Substitutions in a nanobody designed against an actinomycete ester cyclase

The target was an ester cyclase from Actinomycetes, with the sequence: MLATQIHQRQWKAVEKYDWEDMRSLYHPDYIYTDNTGTQFPETDTPVAVMRHLHTAFPDVRFSYQDFHSGKADTVSVVEVVCRGTHLGPLGDIPPTGRTVVSHACHVIEVRDRLIYRERDYFDTLSILRQIGAASGR

The starting nanobody, numbered sequentially rather than by an antibody scheme, was: EVQLVESGGGLVQPGRSLTLSCAASGFTDDDYVMGWYRQAPGKQRELVAAIAGEKIVYADSVKGRFTISRDNAKNSIYLQMNSLRPEDTALYYCARNEIDEDDNTHVYWGQGTQVTVSS

Predicted complex (target, then binder):
Amino acid sequence: MLATQIHQRQWKAVEKYDWEDMRSLYHPDYIYTDNTGTQFPETDTPVAVMRHLHTAFPDVRFSYQDFHSGKADTVSVVEVVCRGTHLGPLGDIPPTGRTVVSHACHVIEVRDRLIYRERDYFDTLSILRQIGAASGR
Amino acid sequence: EVQLVESGGGLVQPGRSLTLSCAASGFTDDDYVMGWYRQAPGKQRELVAAIAGEKIVYADSVKGRFTISRDNAKNSIYLQMNSLRPEDTALYYCARNEIDEDDNTHVYWGQGTQVTVSS
Repeated sequence: MLATQIHQRQWKAVEKYDWEDMRSLYHPDYIYTDNTGTQFPETDTPVAVMRHLHTAFPDVRFSYQDFHSGKADTVSVVEVVCRGTHLGPLGDIPPTGRTVVSHACHVIEVRDRLIYRERDYFDTLSILRQIGAASGR
Repeated sequence: EVQLVESGGGLVQPGRSLTLSCAASGFTDDDYVMGWYRQAPGKQRELVAAIAGEKIVYADSVKGRFTISRDNAKNSIYLQMNSLRPEDTALYYCARNEIDEDDNTHVYWGQGTQVTVSS
């Protein structure tokens, strides 16, 4: 299975809240690296991250650029635009009702037809500014 | 051109009810969320309730007492406020939050309607 095909299935599972299908995609030696460079080796981390996203932004929806493959179809990259409304807790920040647009670059590496590595790049400050949590007050 | 007009504020005794109304006009974007916010003297403006499609959210301080609703035919939202407390005294704003076709976020505010809860 090509890395881009696994990547598309991952995002379809996210959009459908299909956490069991999503969990089935991960390698036992999986590591997630977040946008600060912090690593999380637990295979349930990606589901937990997406559940938190849906909690904070229950109306979240996604647009994708083309999925790009590399390294003999073992790597897939997609640019994602996430749109939503801050209607649930975001960490310690209570809901603000503000609309948010976030641009992300999302990378997976595949081994044994499973997601082996995942890296997520997005601008936290942009999100905080849009919800009014990082203004120069 | 675009306008949000709040109404229904007033002076009421604790334990009584009020209904706020907000009529929206001149808006053309379909990707939006409407809500009620309030600002008490010396405090930051806070979300009271929002309605986004079928999703409704309330501030913890008003859950069970306040109800937001929408009439799409009238381009209006409402806030039913029951069991009012002195702590609910504030200037109440209707707001509309949008994402435009260039993926820019915008917020539009009404002028506010005063709610005063006092003996």

All structures and binding effects described here were predicted by computation, not measured.

The first round tested V57E in the binder's CDR2, and the variant was predicted to fall far short of the starting design, the initial incumbent. V57 had rested against target L87 and P95, whereas the glutamate variant could not be placed reliably on the target. A charged carboxylate was probably ill suited to these nonpolar loop residues.

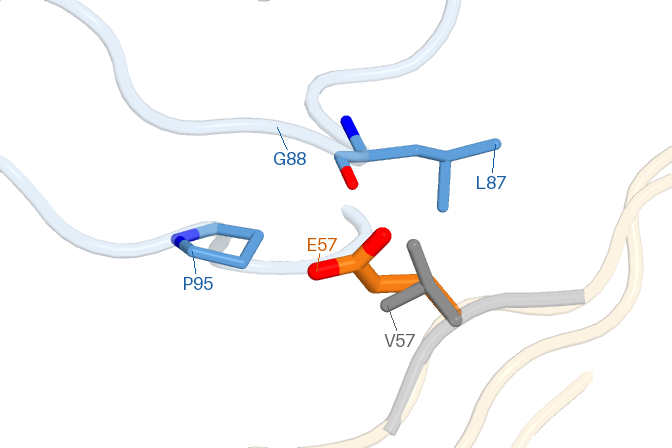
V57E overlaid on the earlier pose near target L87 and P95, with the old side chain gray, the new one orange and target residues blue. Here and below, any dashes link polar atoms that lie close in one sampled model; the discussion ignores those that don't recur across predictions.

Predicted binding after K55G, also in CDR2, was sharply reduced. The lysine had lain against target P58 and L87, and with glycine no dependable binding mode emerged. Removing the side chain presumably cost that packing and may also have loosened the binder's loop.

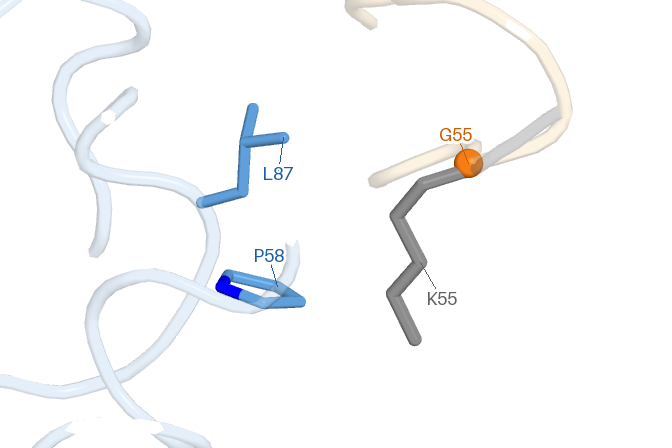
K55G overlaid on the earlier pose, beside target P58 and L87.

The CDR3 substitution D103E was modelled as binding more loosely than the incumbent. The longer side chain kept the salt bridge to target R83, but its packing moved from target V101 to V81 and R83. Elsewhere, binder L47 left target P95, and binder N97 and E98 lost their hydrogen bonds to target G97 and T99, respectively. Accommodating the extra methylene seems to have shifted the wider interface.

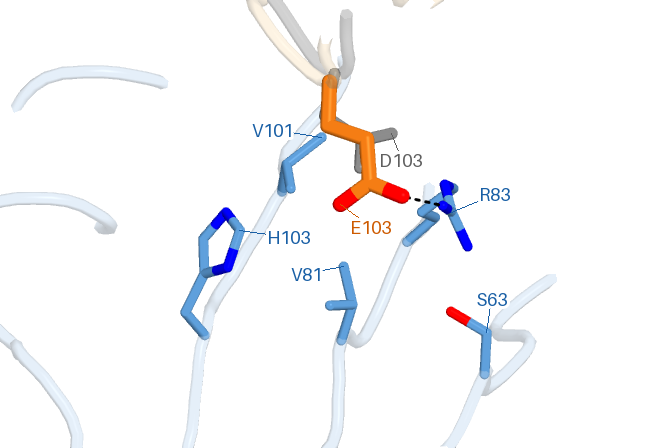
D103E with target V81, R83 and V101.

With T105H applied in CDR3, binding was expected to weaken. Threonine had sat against the target strand at T99 and V100, while histidine hydrogen-bonded to T99 and reached the target's helical Q130. Binder N97 switched its hydrogen bonding from target G97 to T99, and binder L47 and E98 lost the same contacts as in the preceding round. The new polar interactions apparently did not repay this rearrangement.

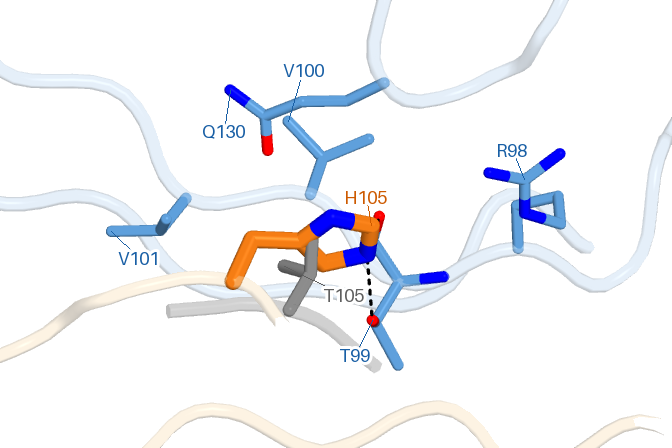
T105H with target T99, V100 and Q130.

The next round introduced K55Y, which outperformed the incumbent in the prediction. Tyrosine preserved the packing against target P58 and L87, extended it to D59, and formed a hydrogen bond to the P58 backbone. A broad ring with a hydroxyl tip plausibly suited this loop better than a flexible lysine, since it could both cover nonpolar surface and engage the main chain. K55Y was carried forward.

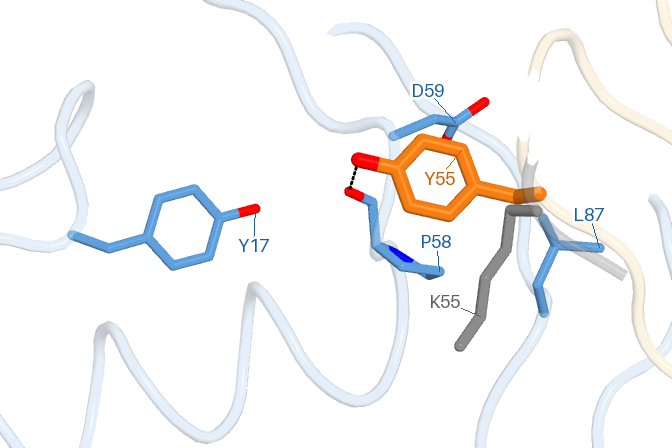
K55Y with target P58, D59 and L87.

Computed binding after I99H in CDR3 was reduced relative to the new incumbent. Isoleucine had fitted against target R83, T99 and V101. Histidine made hydrogen bonds to target R61 and the V100 backbone but gave up V101, and the backbone hydrogen bond from binder E98 to target T99 disappeared. The result suggested that aliphatic contact with target V101 was worth more here than added polar bonds.

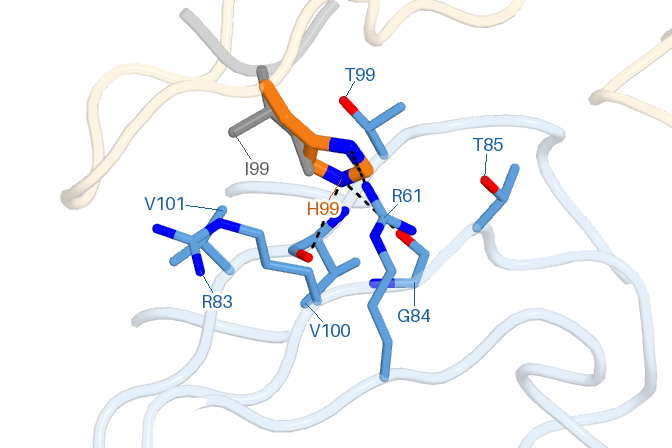
I99H with target R61, R83, T99, V100 and V101.

V57A was predicted to bind more tightly than the incumbent and was retained alongside K55Y. In this background valine touched only target L87, and alanine did the same, so the contacts did not explain the gain. A smaller nonpolar group may simply have fitted more easily beside the target loop.

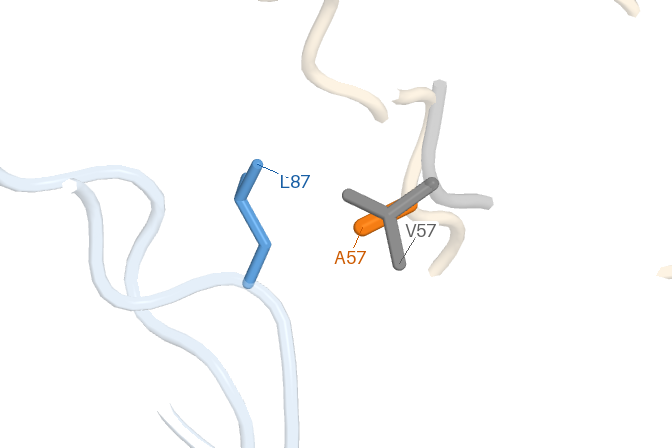
V57A beside target L87.

With T105Y in place, modelled binding fell steeply. Tyrosine abandoned the threonine's contacts with target T99 and V100 and leaned on Q130 instead. Binder A52 gained contact with target T85, but binder N97 disengaged from target R98, and binder E98 lost its bond to target T99. The ring was probably too bulky to sit where CDR3 met the target strand.

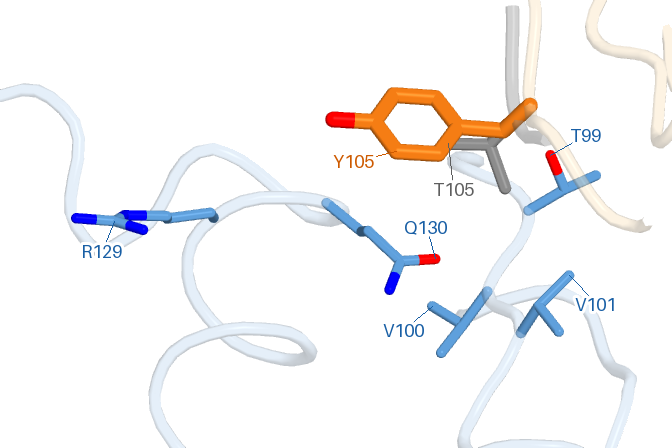
T105Y with target T99, V100 and Q130.

The CDR1 substitution V33P surpassed the incumbent in predicted binding and joined K55Y and V57A. Proline met target T85 and T99, just as valine had. Around it, binder A52 and A57 picked up target T85 and P95, respectively, while the salt bridge from binder D31 to target R61 and a hydrogen bond from binder N97 to target R98 were lost. Proline's compact ring and restricted backbone may have let the neighbouring CDR2 settle closer, outweighing those polar losses.

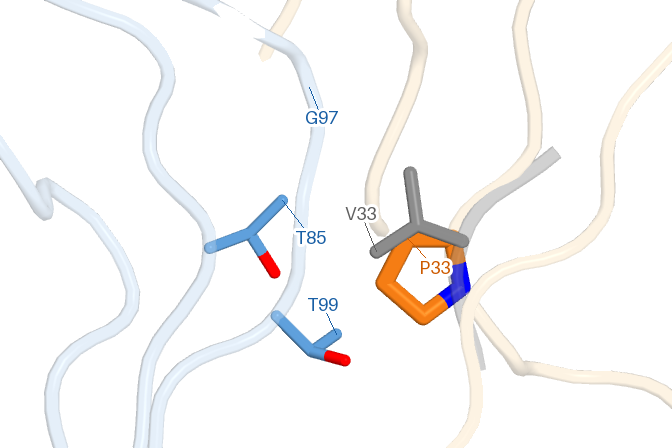
V33P with target T85, G97 and T99.

Predicted binding after D102N in CDR3 was essentially unchanged, and the incumbent stood. Neither aspartate nor asparagine made lasting contact with the target, which probably explains why removing the charge mattered so little.

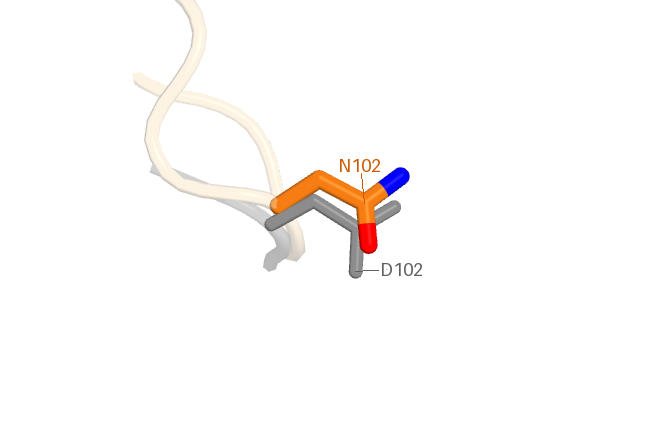
D102N, with no target residue close enough to be drawn.

N97G, in CDR3, was computed to bind far more loosely than the incumbent. The asparagine had hydrogen-bonded to the backbone of target G97 and nestled against target R98 and T99, whereas the glycine variant had no trustworthy bound arrangement. The substitution likely removed an anchor to the target strand while making CDR3 more flexible.

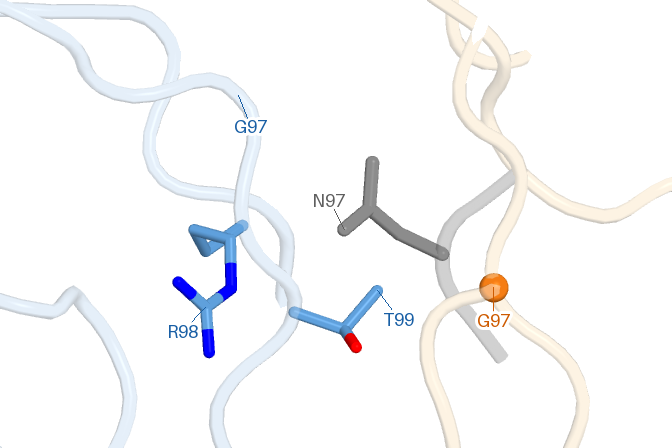
Binder N97G overlaid on the earlier pose, beside target G97, R98 and T99.

With D103L applied, predicted binding was roughly maintained, and the substitution was not adopted. Leucine exchanged the salt bridge to target R83 and contact with V101 for packing against target V81 and H103. Binder T105 took up target V101, and binder N97 gained a hydrogen bond to target T99 as binder E98 lost its own. The salt bridge thus appeared replaceable, and the earlier glutamate result suggested that charge alone was not enough.

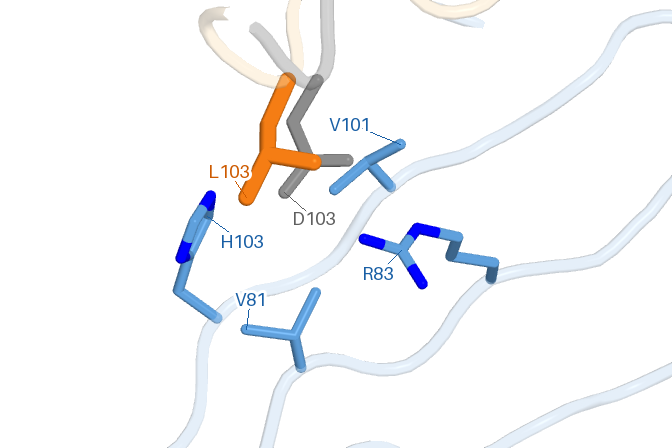
Binder D103L with target V81, R83, V101 and H103.

The following round tested T105I, which about matched the incumbent in the prediction and did not replace it. Isoleucine held on to target T99 and V100 and added V101 and Q130, although binder P33 and E98 lost interactions with target T99, and binder V107 with target R98. Isoleucine shares threonine's beta-branching but lacks its hydroxyl, so shape seemed to matter more here than polarity.

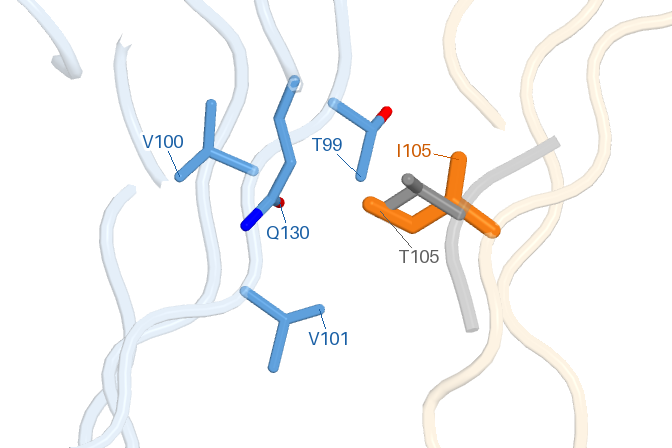
T105I with target T99, V100, V101 and Q130.

Modelled binding after I99V was about the same, leaving the incumbent in place. The shorter side chain no longer reached target R83 or T99 but kept V101, the contact that histidine had surrendered, which supported the importance of that nonpolar pairing. The backbone bond from binder E98 to target T99 again vanished without evident cost, so its loss alone was unlikely to explain the earlier declines.

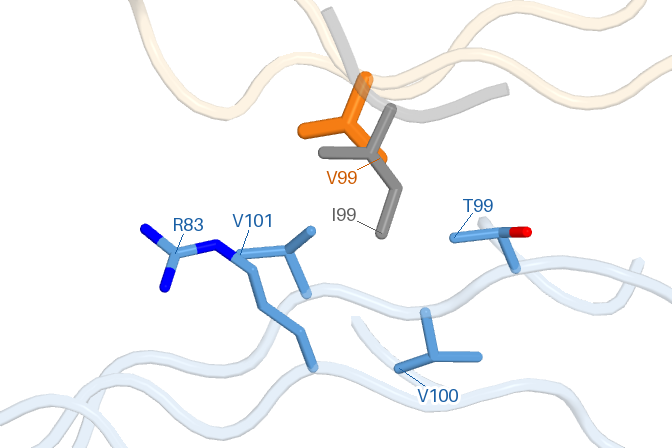
Binder I99V with target R83, T99 and V101.

T105Y, retested in the background containing V33P, was again predicted to bind far more weakly than the incumbent. In place of threonine's packing against target T99 and V100, tyrosine only grazed target R98, T99 and Q130. The losses at binder P33, E98 and V107 were the same as with isoleucine, which pointed to the ring's own poor fit as the likely cause.

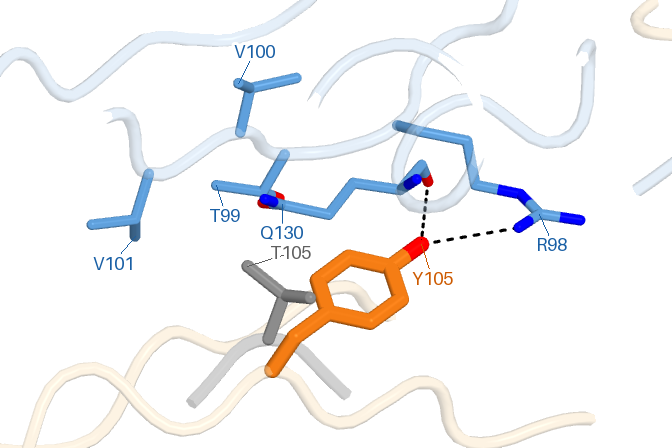
T105Y with target R98, T99, V100 and Q130.

The best design overall combined V33P, K55Y and V57A. It had a confidently modelled interface and was predicted to bind far better than the starting nanobody. Its sequence was: EVQLVESGGGLVQPGRSLTLSCAASGFTDDDYPMGWYRQAPGKQRELVAAIAGEYIAYADSVKGRFTISRDNAKNSIYLQMNSLRPEDTALYYCARNEIDEDDNTHVYWGQGTQVTVSS

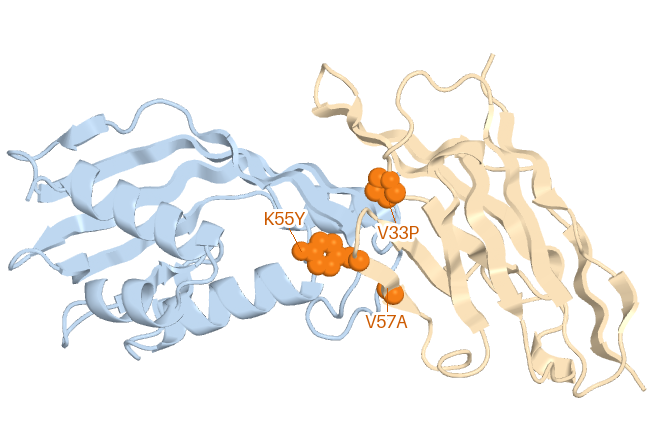
The final complex, with the target pale blue, the binder pale orange and the side chains of V33P, K55Y and V57A as orange spheres.

Taken together, the predictions favored a binder that fitted closely along the target strand from G97 to V101 and covered the adjoining loops. On the loop side, they preferred tyrosine at binder position 55, against target P58 and D59, and a small nonpolar alanine at 57, against target L87 and P95. Proline was preferred at 33, over target T85 and T99. Binder framework residues Y37 and L47 also engaged the target between P95 and G97, although neither was varied.

Along the strand, the predictions favored asparagine at binder position 97 to bond with the target backbone, an aliphatic isoleucine or valine at 99 against target V101, and a beta-branched threonine or isoleucine at 105. Binder position 103 accepted aspartate or leucine, and 102 aspartate or asparagine. The predictions weighed most heavily against glycine at 55 or 97, glutamate at 57 and tyrosine at 105, and less heavily against histidine at 99 or 105 and glutamate at 103.